Nanobody variants against a bacterial acylphosphatase

The site on this bacterial acylphosphatase posed a problem of mixed chemistry. Its helices, loops and short stretch of strand placed charged side chains and polar backbone beside hydrophobic ones, so a binder had to cover greasy surface while compensating any polar groups it shielded from water. Variants of a 117-residue nanobody were compared here, each built on the running best. The structures were models, and computation rather than experiment decided whether a mutation helped binding, hurt it or left it alone.

Target sequence: METMHLLISGKVQGVFFRETSRRLAEKLHINGWIKNCADGKVEAVVTGDKSEVEQFIEFCKTGPERAFVEKVEVSKREKTDFKKFEVIRNH

Starting nanobody: QLQLVESGGGLVQAGGSLRLSCTASGSYSRMGWFRQGPGKEREFVASIRTSDGSTYYVDSVKGRFTISRDNAKNTLYLQMNSLKSEDTAVYYCAARGGGPFSVYTHWGKGTRVTVSS

Co-folded model of the target and the binder:
């Protein structure tokens, strides 16, 4: 199990990125959160098995059909257990 | 099997132009160009959605590069104008299929672009 921080740049808001990511996280047994940032980026923190987290990150490099992902910045974080995958709004 | 074949790379002076081509043998929902400069990670340059022709560019190439596609020839293009030394890289054509969780799974072998001062 590992915890990763993702910062996603591009045309990534208003394109169902957060909801599509939640659906994928459910399939991959990944918990954590995802949110829209004020600067137009999408931010996520995800915890799961290494191979599933790698698949989630690979998806984020492309994004859902309406998205245009420019960059995904990935960094390791201290392992954190989450109870669910949460879509955060207006925080 | 899907084949993506890039061409059009070369040596060009700063301020010059090149046009890259990528011939594809299959059908895709998204095609794009990526590049990898010396000692750098591969980075996104531009992409086009085949269903409606929508395009997106990384900020560093906006106004200088144009991505386009010839549907009849199944060929992706990248017109590169006002080239800078920072554009020196191997350029890769990439494609992805449709579906909610699809990723870029098909890549060309790359074509080298060198921009000299």
């Amino acid at each position: 199990m590992e915890t990763m921080h993702l910062l996603i740049s591009g045309k990534v808001q208003g394109v169902f990125f957060r909801e599509t990511s939640r659906r994928l996280a459910e399939k991959l047994h990944i918990n954590g959160w995802i949110k829209n940032c004020a600067d137009g980026k999408v931010e996520a923190v995800v915890t799961g098995d290494k191979s599933e987290v790698e698949q989630f990150i690979e998806f984020c490099k492309t994004g859902p059909e309406r998205a245009f992902v420019e960059k995904v910045e990935v960094s390791k974080r201290e392992k954190t257990d989450f109870k669910k995958f949460e879509v955060i709004r207006n925080h | 099997q899907l084949q993506l074949v890039e061409s059009g790379g070369g040596l060009v002076q700063a301020g010059g132009s090149l046009r890259l081509s990528c011939t594809a043998s299959g059908s895709y929902s998204r095609m794009g160009w990526f590049r990898q400069g010396p000692g750098k990670e591969r980075e996104f340059v531009a992409s086009i959605r085949t269903s409606d022709g929508s395009t997106y560019y990384v900020d560093s190439v906006k106004g200088r590069f144009t991505i386009s596609r010839d549907n009849a020839k199944n060929t992706l293009y990248l017109q590169m104008n006002s080239l800078k030394s920072e554009d020196t890289a191997v350029y890769y054509c990439a494609a992805r299929g449709g579906g909610p969780f699809s990723v870029y799974t098909h890549w060309g072998k790359g074509t080298r672009v060198t921009v000299s001062s």

Numbering is sequential along each chain and follows no antibody scheme. All mutations were in the nanobody.

Round 1 combined R to N at position 30 with R to G at position 49, and predicted affinity decreased. Both arginines had hydrogen-bonded to the backbone of target E65 and rested against target F68, with binder R30 also bonding to the target's A67 backbone. The variant could not be placed reliably. Losing those bonds was a plausible cause, though the two mutations were not separated.

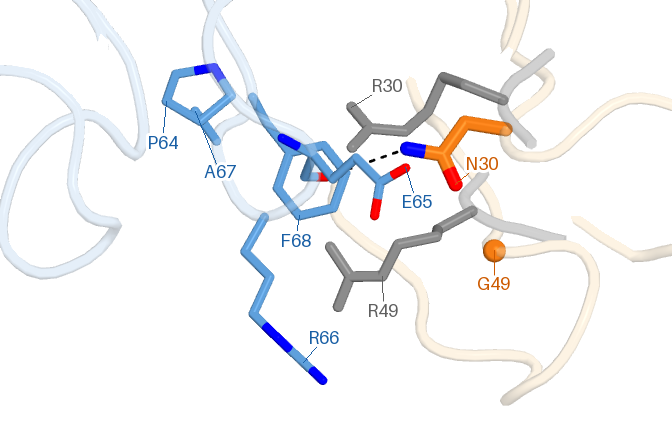
R to N at position 30 and R to G at position 49, with old side chains gray, new ones orange and target residues P64 to F68 blue. Throughout, dashed lines are the polar contacts of just the one model drawn; the discussion ignores those that don't recur across predictions.

In round 2, Y to W at position 56 was predicted to strengthen binding. The tyrosine had lain against target G10, K11 and F68 and hydrogen-bonded to E70. Tryptophan kept these interactions and also packed against target E70, suggesting that its larger ring covered the patch better while still offering a hydrogen-bond donor. Although binder F101 lost touch with target K27, this became the running best.

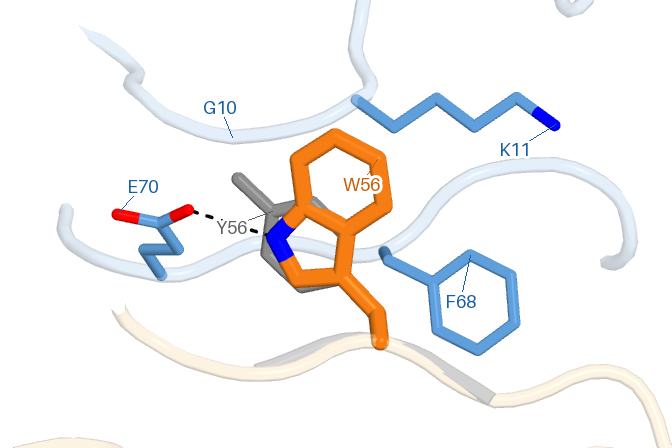
Y to W at position 56, beside target G10, K11, F68 and E70.

Round 3, V to S at position 103, left predicted affinity about the same. Valine had touched E58 and F59 on a target helix, whereas serine touched only E58. Binder F101 regained target K27, perhaps offsetting the loss. The mutation was not kept.

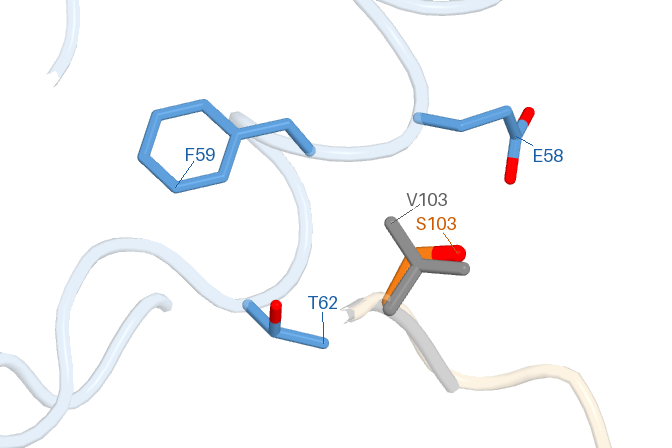
V to S at position 103, beside target E58, F59 and T62.

G to P at position 97, in round 4, was predicted to be tolerated, without gain. Neither residue made lasting contact with the target, and the binder loop apparently accommodated the more rigid proline. Glycine stayed.

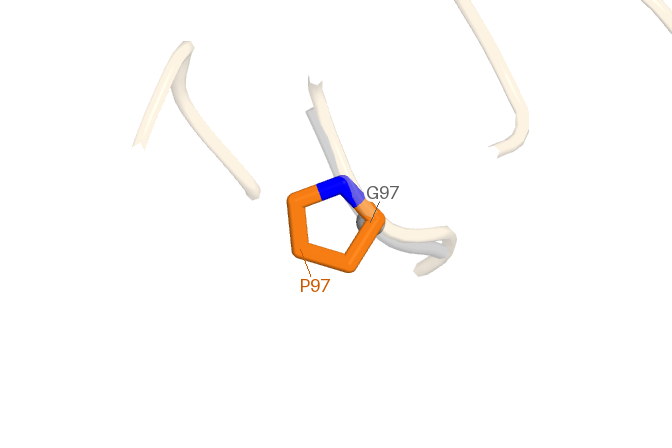
G to P at position 97, with no target residue near enough to draw.

Round 5 introduced S to R at position 29, which was predicted to be severely damaging. Serine had only grazed target E65, and with arginine no dependable complex emerged. So slight a contact did not explain the result, but a nearby acid was evidently no assurance that a positive charge would help.

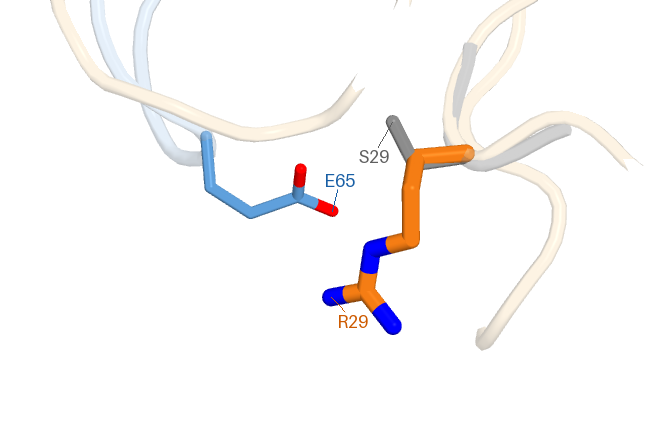
R in place of S at position 29, overlaid on the earlier pose near target E65.

With F to S at position 101 in round 6, predicted affinity decreased sharply. The phenylalanine had nestled among the target's helical residues T20, R23, L24 and F59, and the variant's placement was uncertain. A small hydroxyl side chain probably could not replace the nonpolar surface buried by the ring.

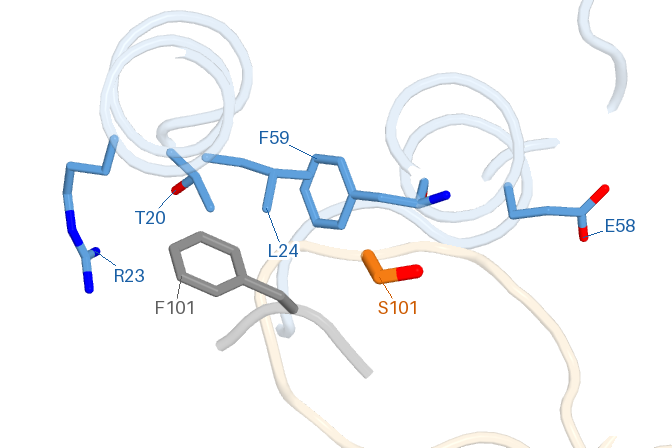
F to S at position 101, overlaid on the earlier pose near target T20, R23, L24 and F59.

Round 7 paired R to K at position 30 with R to Y at position 96 and far outperformed the running best in silico. Binder R30 had bonded to the backbone of target E65 and A67. Lysine bonded to that of T62, P64 and A67 while lying against E65 and F68. Tyrosine kept the old arginine's packing on target T62 but lost its bond to the G63 backbone. Meanwhile binder R49 gave up its bond to the target's E65 backbone and gained contact with R66. Both mutations were carried forward.

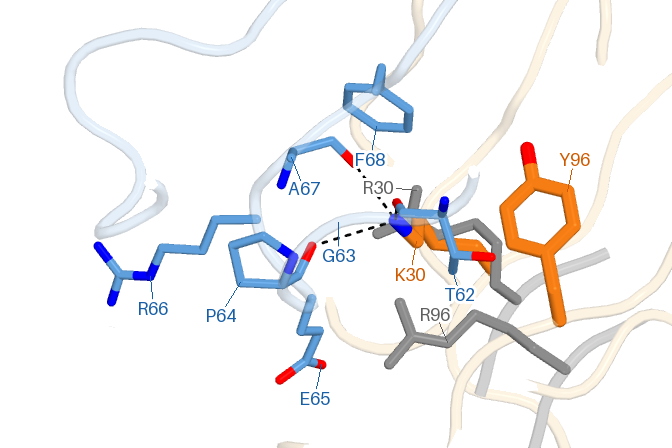
R to K at position 30 and R to Y at position 96, along target T62 to F68.

Round 8 made the reversal Y to R at position 96, with little change in predicted binding. Arginine still leaned on target T62 and added hydrogen bonds to it and the G63 backbone, to no net benefit. This pointed to binder K30 as the source of the previous gain, probably because its compact ammonium group fitted among the target loop's carbonyl oxygens. The running best kept Y96.

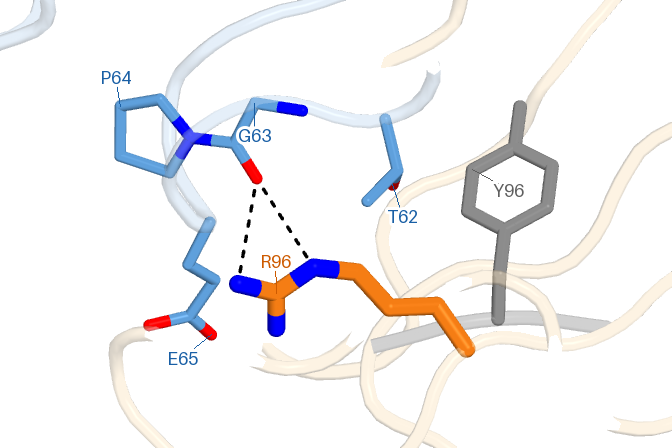
Y to R at position 96, beside target T62, G63, P64 and E65.

In round 9, R to K at position 49 together with T to I at position 55 was predicted to impair binding greatly. The arginine had spanned target E65, R66 and F68 and bonded to the R66 backbone, while lysine reached only F68. Binder K30 also lost target F68, although binder S29 gained a bond to target E65. Position 55 merely brushed target F68 either way, making the lost arginine the likelier, though unproven, cause.

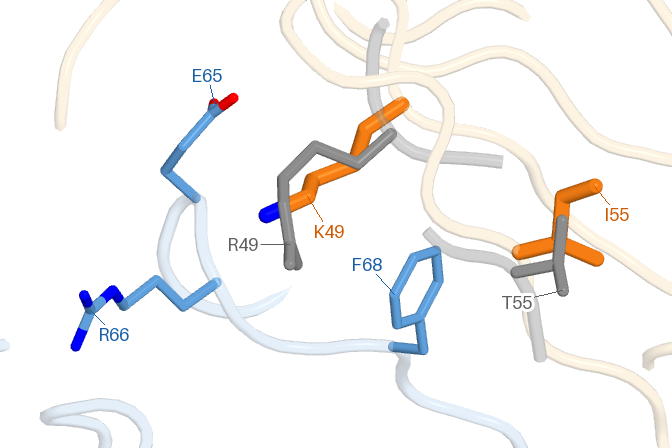
R to K at position 49 and T to I at position 55, near target E65, R66 and F68.

Round 10 joined I to L at position 48 with S to N at position 51, and predicted affinity held steady. Leucine, like isoleucine, scarcely met target F68, and asparagine preserved serine's hydrogen bond to target E65. Neither was adopted.

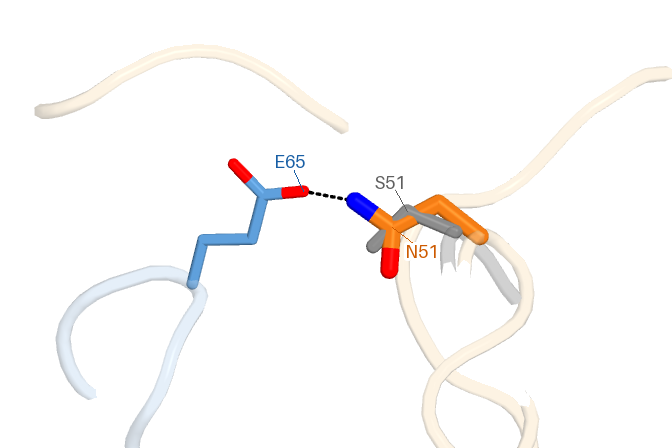
S to N at position 51, beside target E65.

Round 11 repeated V to S at position 103, which was now predicted to improve binding. Serine kept target F59 and let go of E58. Binder P100 settled against target T20 and F59, while binder F101 left T20. The smaller residue may have let the loop reseat, a benefit not seen before the binder carried K30 and Y96. This variant became the running best.

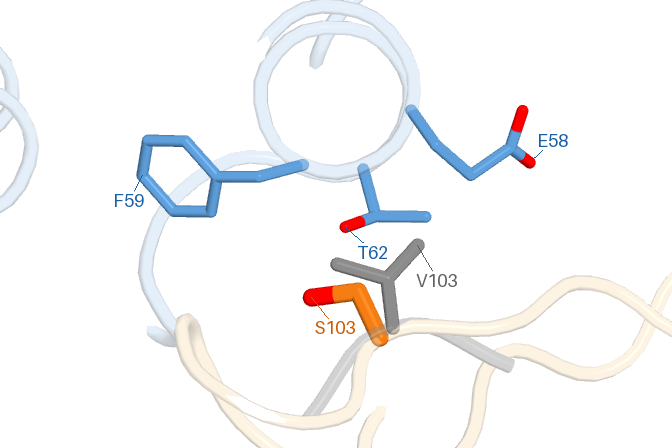
V to S at position 103, with target E58, F59 and T62.

S to I at position 103 underperformed in silico in round 12. Isoleucine reached target Q55 and E58 as well as F59, but binder P100 lost target T20 and F59. Extra bulk seemed to win local contact at the expense of the neighboring loop's fit.

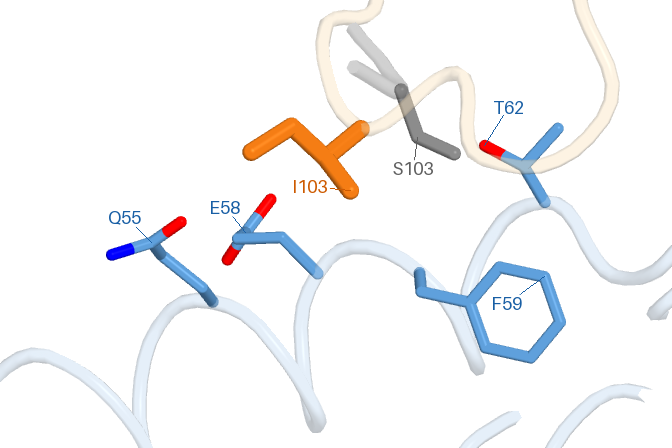
S to I at position 103, beside target Q55, E58, F59 and T62.

In round 13, P to L at position 100 was predicted to be roughly neutral. Leucine retained target F59 but not T20, and binder F101 lost target R23. Those contacts appeared dispensable in this setting, and proline stayed.

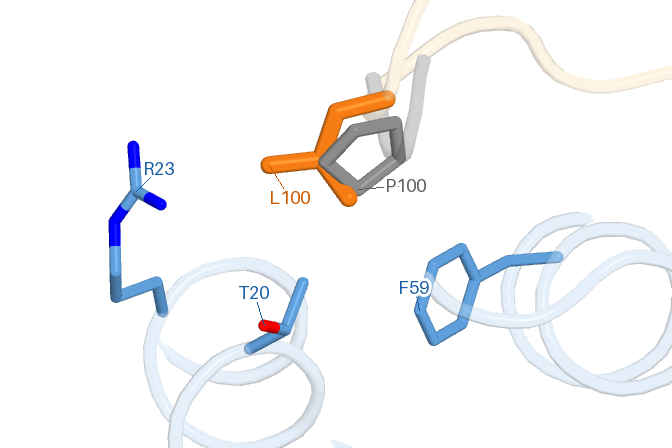
P to L at position 100, beside target T20, R23 and F59.

Round 14 brought K to F at position 30 and I to G at position 48, which were predicted to weaken binding drastically. No trustworthy arrangement was obtained. Phenylalanine could not donate lysine's hydrogen bonds to the target backbone. Binder I48 had hardly touched target F68, but glycine might have loosened the nanobody's fold, so either mutation could have contributed.

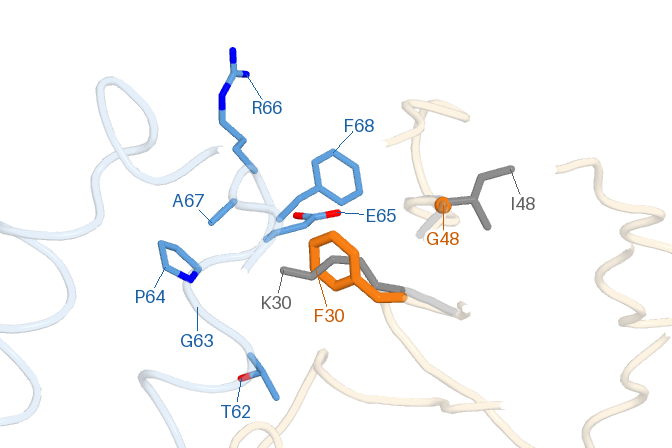
K to F at position 30 and I to G at position 48, overlaid on the earlier pose along target T62 to F68.

Y to F at position 96, in round 15, roughly matched the running best in silico. The ring stayed on target T62 and also met K61, suggesting that the hydroxyl mattered little. Binder E41 gained a salt bridge to target K71, binder S103 and T105 engaged target E58, and binder F101 lost target R23. These shifts brought no net advantage, and tyrosine remained.

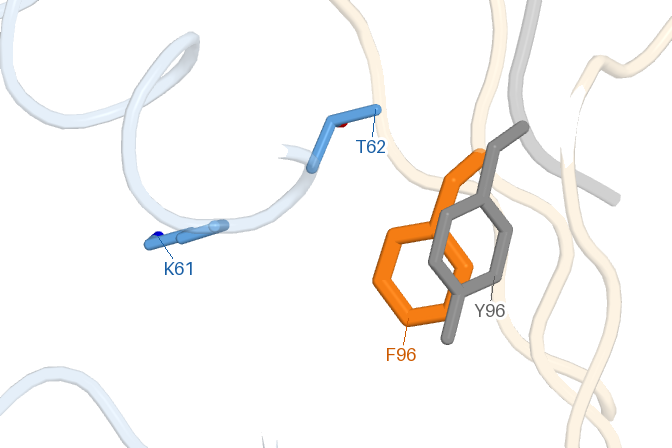
Y to F at position 96, beside target K61 and T62.

Round 16 tested W to V at position 56, and predicted affinity decreased steeply. Tryptophan had covered target G10, K11, F68 and E70, whereas the variant had no convincing placement. Valine presumably lacked the reach of either aromatic residue and could not replace their hydrogen bond to target E70.

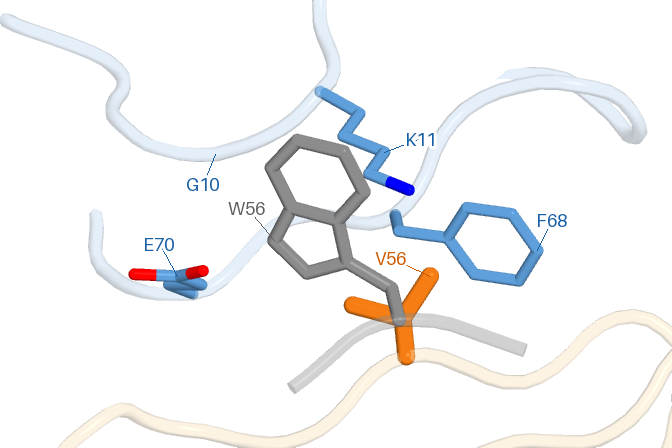
W to V at position 56, beside target G10, K11, F68 and E70.

In round 17, K to Q at position 30 was predicted to be highly damaging. Lysine had tied together the backbone of target T62, P64 and A67, and without it the complex could not be modelled with confidence. Glutamine can also donate hydrogen bonds, so lysine's charge and geometry probably mattered.

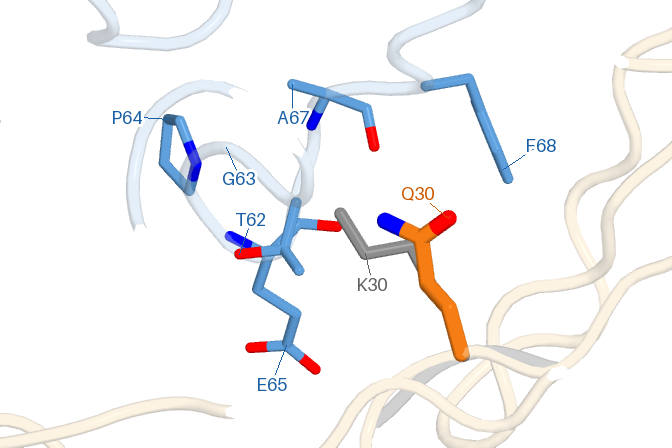
K to Q at position 30, overlaid on the earlier pose near target T62, P64, E65, A67 and F68.

Round 18 combined S to V at position 29 with P to T at position 100, leaving predicted binding essentially unchanged. Position 29 made no steady contact either way, threonine covered target T20 and F59 as proline had, and binder T105 gained a hydrogen bond to target E58. Neither mutation was kept.

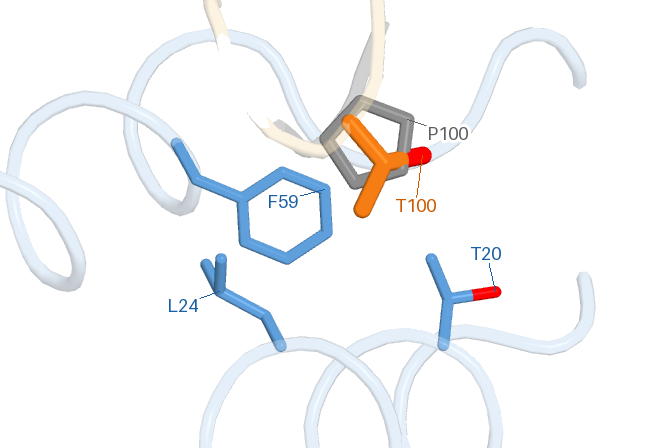
P to T at position 100, beside target T20, L24 and F59.

The best design overall came from round 11 and far outperformed the start in silico. It carried R to K at position 30, Y to W at position 56, R to Y at position 96 and V to S at position 103.

Final nanobody: QLQLVESGGGLVQAGGSLRLSCTASGSYSKMGWFRQGPGKEREFVASIRTSDGSTWYVDSVKGRFTISRDNAKNTLYLQMNSLKSEDTAVYYCAAYGGGPFSSYTHWGKGTRVTVSS

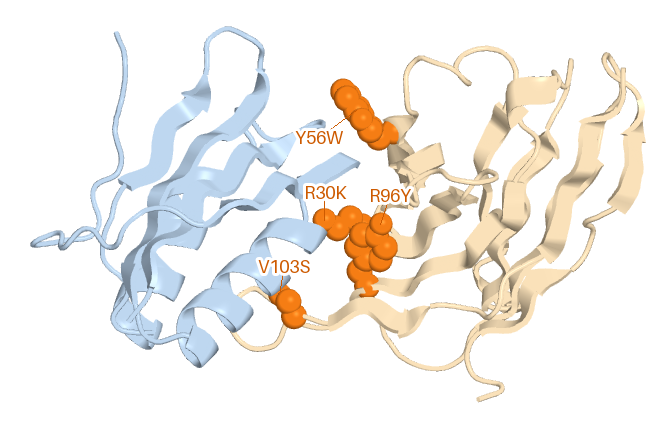
The final complex, with the target pale blue, the binder pale orange and side chains that differ from the start as orange spheres.

The predictions favored a binder anchored by lysine at position 30 against the target's T62 to A67 backbone, tryptophan at position 56 over target G10, K11, F68 and E70, and phenylalanine at position 101 on the helical surface around target L24. Arginine at position 49 also appeared valuable, though it was never mutated alone. Serine suited position 103 once the binder carried K30 and Y96. Position 96 accepted tyrosine, phenylalanine or arginine, and position 100 proline, leucine or threonine. The predictions argued against neutral residues at position 30, small replacements for the rings at positions 56 and 101, arginine at position 29 and isoleucine at position 103.